The target was L-threonylcarbamoyladenylate synthase from Gammaproteobacteria.

Target sequence: MKVTQSLITASGIIKNGGVIAYPTEGIWGIGGLNTSEIQQKIYLAKKRDDSKKFILLFKSSDQLFEHFPEAEKYKETINSFKNSFTTILLPLEKGKTAIRIPNYKRLVEFLDLIDKPLISTSANISGNEVCKTIEEIENIFKDKIEGILDMPLGGEKNPSRIYDLELDEYIR

Starting binder sequence: MRRDEGMAPERRERLYRRMRRIFPEFGEGELLSAFRWLMLLYVFGEDDLDPEDMTEEEWREFERNFRASKQ

All structures and outcomes described here were computed, and none was measured by experiment.

The first design changed G to Y at binder position 45 and L to Q at position 49, and was predicted to perform worse against the target than the parent sequence. These loop residues had lain beside target I162 and R172 (G45) and formed a backbone hydrogen bond with target K52 (L49). The variant had no reliable placement, leaving the cause unclear.

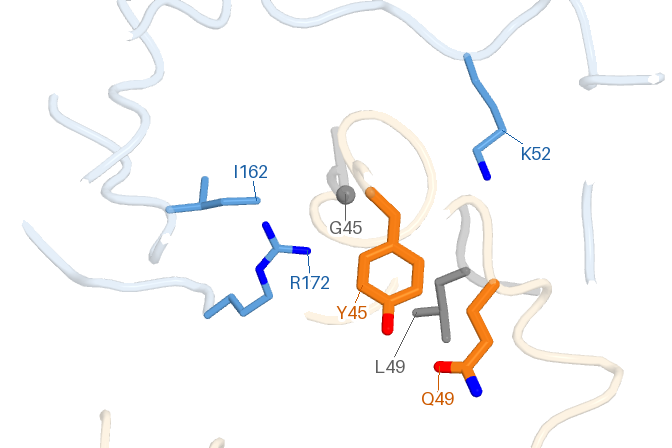
G to Y at 45 and L to Q at 49 near target K52, I162 and R172, with old side chains gray, new ones orange and target residues blue. Dashes in these pictures mark polar contacts in a single prediction; only those that persist from model to model count as bonds in the text.

Once E to R at position 46 and D to N at position 47 were in the sequence, predicted affinity was lower. Binder E46 had reached target I27, I55 and P159, hydrogen bonded with S122 and S160, and paired with R100. Binder D47 had paired with target R172. No dependable pose emerged, plausibly because two acids facing arginines were gone.

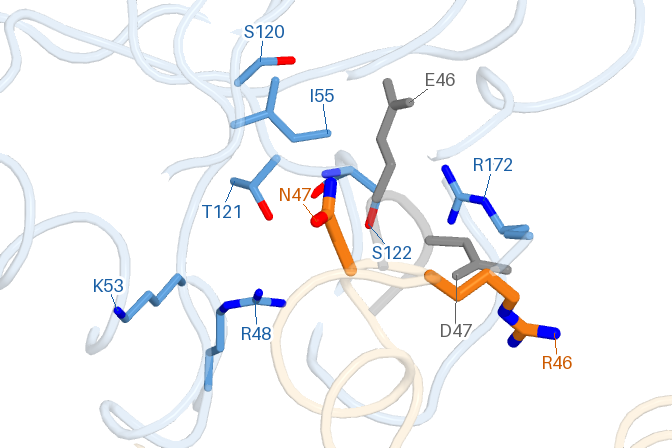
E to R at 46 and D to N at 47 near target I55, S122 and R172.

With L to R at position 41 and F to D at position 44, modelled binding came out far weaker. From the binder's second helix, L41 had rested against target I171 and R172, and F44 among target K53, L89, K96 and A98. Charges probably suited these largely nonpolar contacts poorly, though the new arrangement was uncertain.

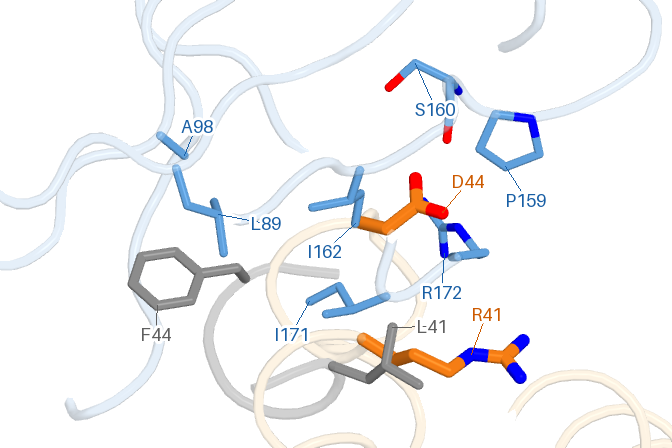
L to R at 41 and F to D at 44, overlaid on the earlier pose near target L89, A98 and I171.

For F to L at position 44 with E to S at position 46, the short prediction was likely worse binding. The complex could not be modelled with confidence. Leucine offers less surface than the ring that had met target L89 and A98, and serine cannot form a salt bridge with target R100.

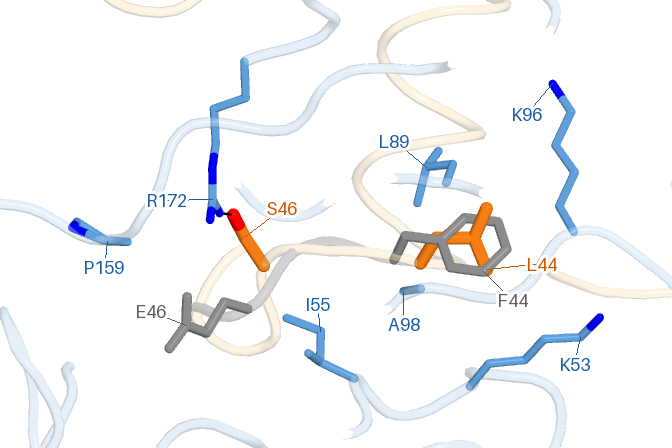
F to L at 44 and E to S at 46 near target I55, L89 and A98.

The design with L to V at position 41 and D to W at position 47 was predicted to perform far worse than the parent sequence. It found no convincing position on the target. Valine may have been too short to reach target I171, while tryptophan replaced the acidic partner of target R172 with a bulky ring.

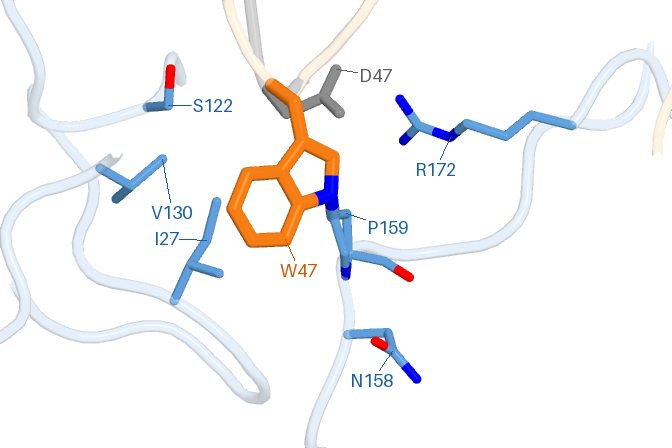
D to W at 47 near target S122, P159 and R172.

After E to R at position 46 and D to F at position 47, expected affinity was lower. The binding mode was unresolved. As in the second design, the acids that had paired with target R100 and R172 were removed, and the incoming arginine may have been repelled.

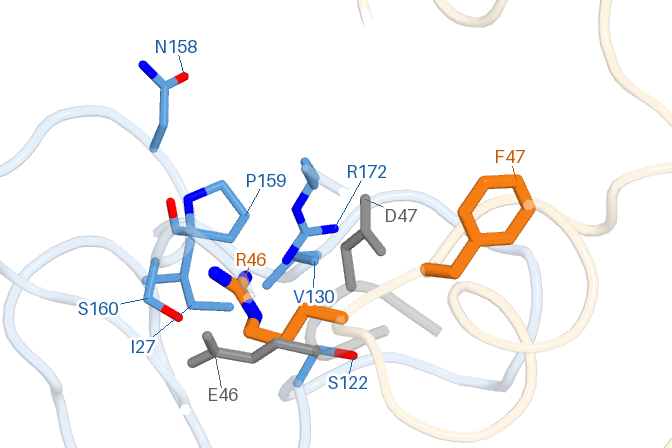
E to R at 46 and D to F at 47, overlaid on the earlier pose near target I27, S160 and R172.

With D to K at position 47 and D to H at position 48, computed binding came out weaker. Binder D48 had formed salt bridges with target K46, R48 and K52 and a hydrogen bond with S126. No trustworthy pose was obtained, but losing both aspartates presumably spoiled the charge match to this basic surface.

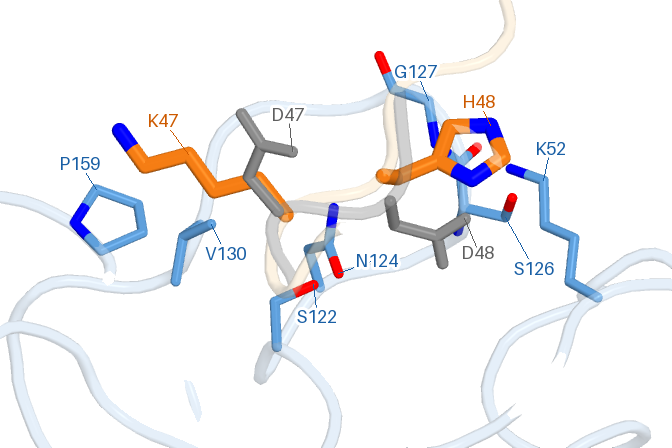
D to K at 47 and D to H at 48, overlaid on the earlier pose near target K52, N124 and S126.

The forecast for W to F at position 37 with L to E at position 49 was likely better binding. In the second helix, F37 kept the contact with target I171 but gave up tryptophan's hydrogen bond to E169. Binder E49 only grazed target G127, losing the backbone bond to K52. Binder D47 gained a salt bridge with target K52 and a backbone bond with G127, while binder E46 left target I27, I55 and R100. These mixed changes did not clearly explain the gain, although added negative charge may have helped. This design became the parent sequence.

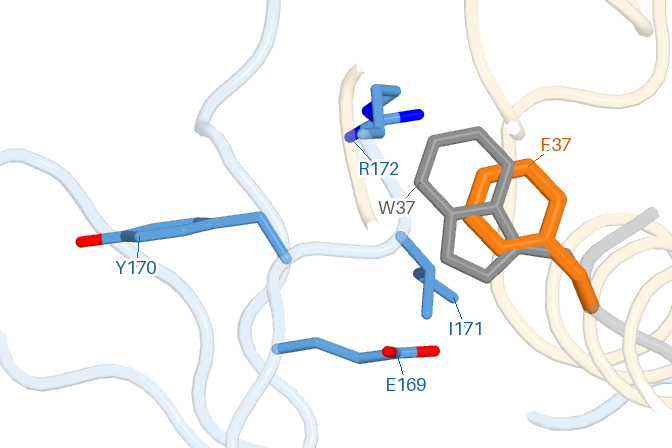
W to F at 37 near target E169, Y170 and I171.

The design with Y to H at position 42 and E to D at position 46 was predicted to perform on par with the parent sequence. Binder Y42, in the second helix, had hydrogen bonded to target D49 and leaned on K52. Histidine touched both and bonded to target S51 instead. Binder D46 gave up target S122 and P159 but kept the salt bridge that E46 had by then formed with R172, so retaining the charge may have mattered. Neither substitution was kept.

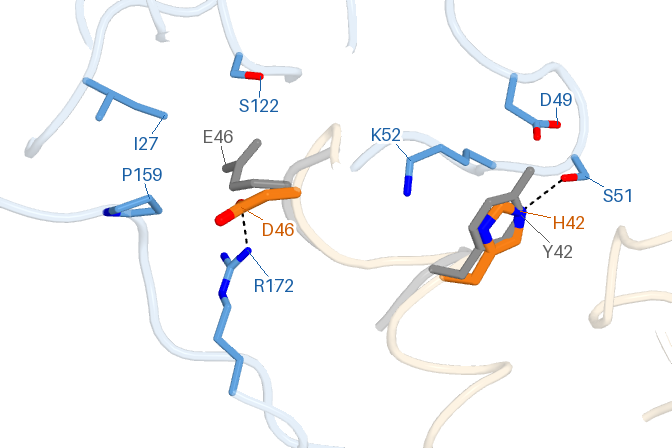
Y to H at 42 and E to D at 46 near target D49, S51, K52 and R172.

Once L to M at position 40 and D to N at position 47 were introduced, predicted affinity was lower. Helical M40 added target D164 and L167 to leucine's contact with I171. Binder N47 lost aspartate's links to target K52, S126 and G127, making only a backbone bond to S122. The binder shifted, drawing its F44 away from target A98 and returning its E46 to I27, I55 and R100. The lost charge may have outweighed the added contacts.

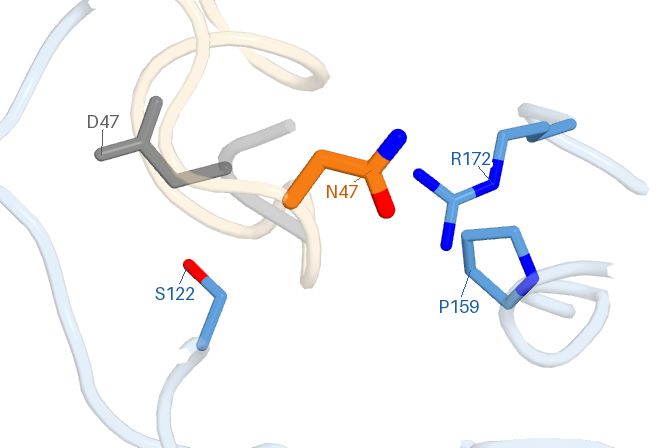
D to N at 47 near target S122, P159 and R172, with the old binder overlaid on the new pose.

With L to R at position 32 and G to D at position 45, modelled binding came out stronger. Position 32, in the second helix, had no lasting target contact either way, and D45, like glycine, only brushed target I162 and R172. The binder moved, bringing its F37 against target L167 and its E46 from R172 back to I27 and I55, while binder D47 let go of target K52 and G127. Any benefit therefore seemed indirect, perhaps from repositioning or a more acidic loop. Both substitutions joined the parent sequence.

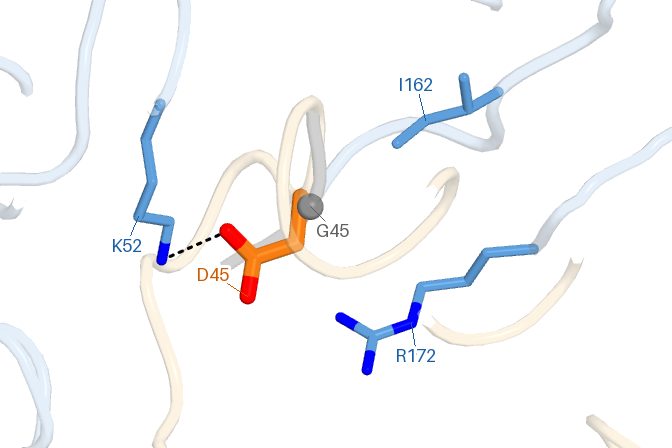
G to D at 45 near target K52, I162 and R172.

In short, F to W at position 44 with D to L at position 50 was predicted to give much worse binding. No credible complex resulted. Tryptophan may have been too large for the site at target L89 and A98, and loop residue D50, though only skimming target G127, had contributed negative charge.

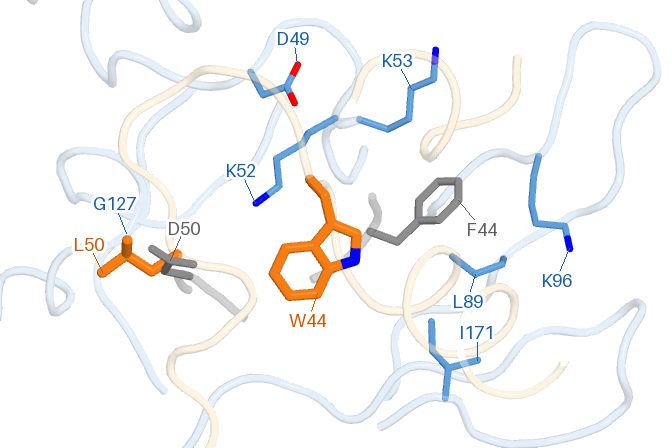
F to W at 44 and D to L at 50, overlaid on the earlier pose near target L89, K96 and G127.

The design with E to Y at position 46 and S to L at position 69 was predicted to perform worse than the parent sequence. Binder Y46 still met target I27, I55 and S122 and added S120 and T121, but lacked glutamate's bonds to R100 and S160. In the third helix, L69 added target L167 to serine's contact with E169. The new contacts apparently did not compensate for the lost polar bonds.

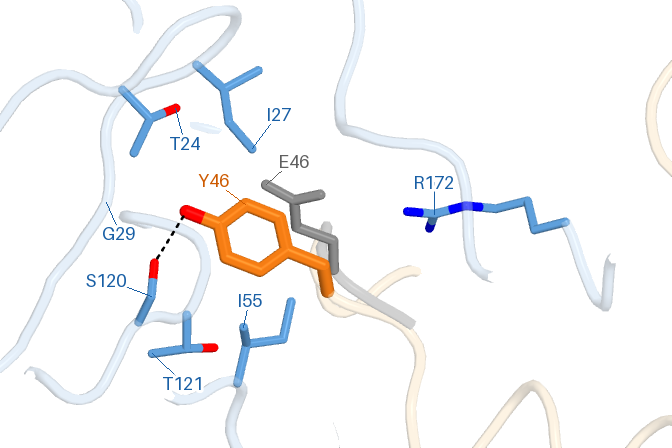
E to Y at 46 near target I27, I55, S120 and T121.

After F to W at position 44 and E to L at position 61, expected affinity was far lower. Binder E61, in the third helix, had made only marginal contact with target R172. The variant could not be placed reliably. A second large drop with W44 pointed to crowding near target L89 and A98, although both designs also removed an acid.

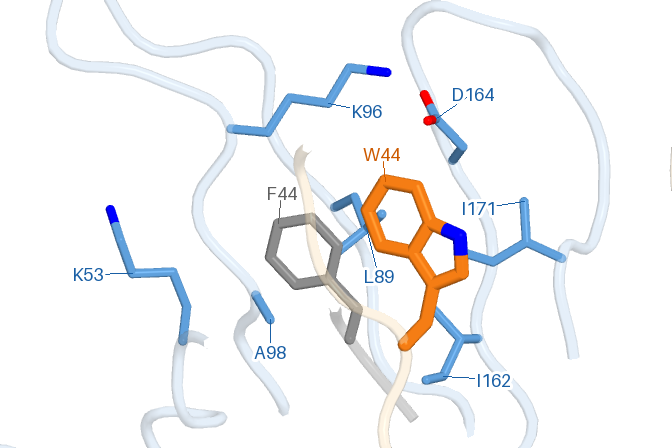
F to W at 44 near target K53, L89, K96 and A98.

With Y to K at position 42 and E to R at position 46, computed binding came out far weaker. The pose was undetermined. Positive charges replaced the residues that had met target K52 and R100, so repulsion was a plausible cause.

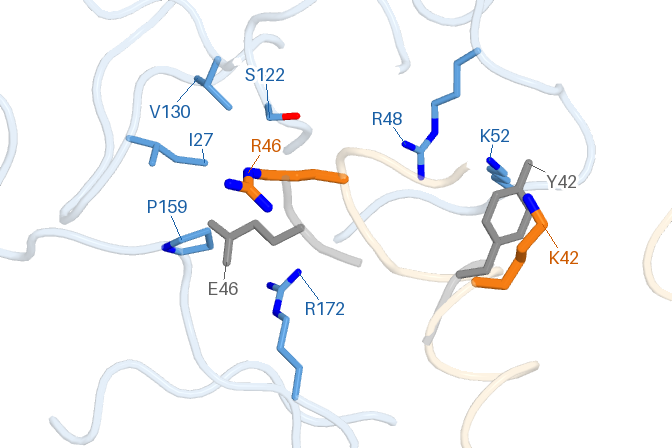
Y to K at 42 and E to R at 46 near target R48, K52 and R172.

The brief prediction for G to P at position 6 with S to A at position 69 was likely better binding. Binder P6, like glycine, lay only lightly against target D49 and S51, and A69 retained serine's contact with target E169. Binder M7 gained a backbone hydrogen bond to target D49, and binder Y42 settled against the same residue. Proline may have stiffened its loop and alanine stabilized its helix, but their effects were not separated. Both were kept.

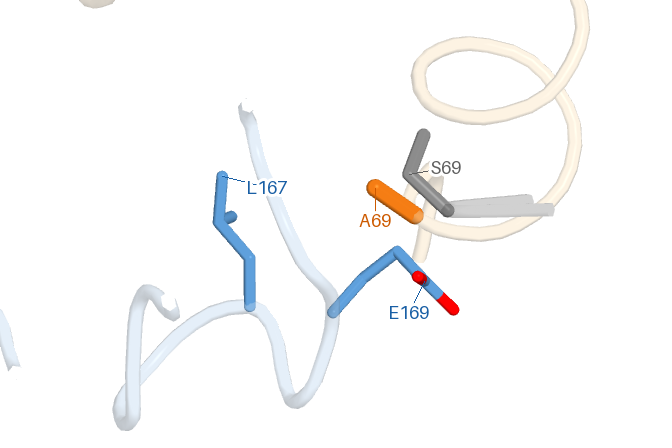
S to A at 69 near target L167 and E169.

That design was the best overall and was predicted to bind far better than the start. It carried P6, R32, F37, D45, E49 and A69.

Final binder sequence: MRRDEPMAPERRERLYRRMRRIFPEFGEGELRSAFRFLMLLYVFDEDDEDPEDMTEEEWREFERNFRAAKQ

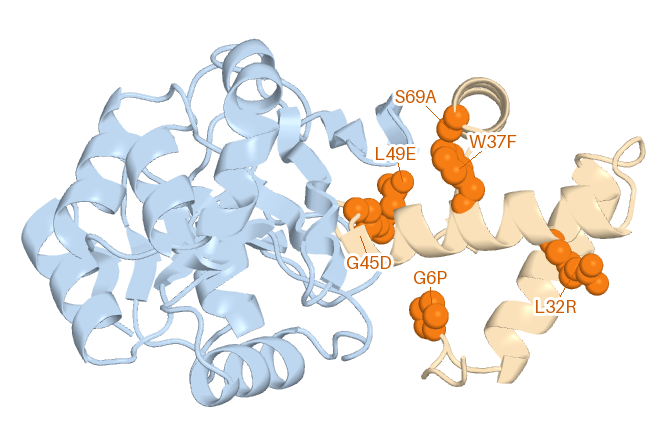
The final complex, with the target pale blue, the binder pale orange and side chains differing from the start as orange spheres.

The predictions favored an acidic binder loop at positions 45 to 49. In the final model, binder D45 paired with target K52, E46 with target R100, D47 and E49 with target R172, and D48 with target K46, R48 and K52. Aspartate at 46 was tolerated alongside H42, but every design that removed the charge at 46, 47 or 48 fared worse.

They also favored nonpolar side chains on the second helix: F37, L40 and L41 against target I171, and F44 against target L89 and A98. Position 42 accepted tyrosine or histidine beside target D49 and K52, while P6 and A69 suited the edges. Since substitutions came in pairs, these individual preferences remained inferences. On that evidence, the changes to avoid were positive charges at 41, 42, 46 or 47, loss of the loop's acids, a shorter side chain at 41, and replacement of F44.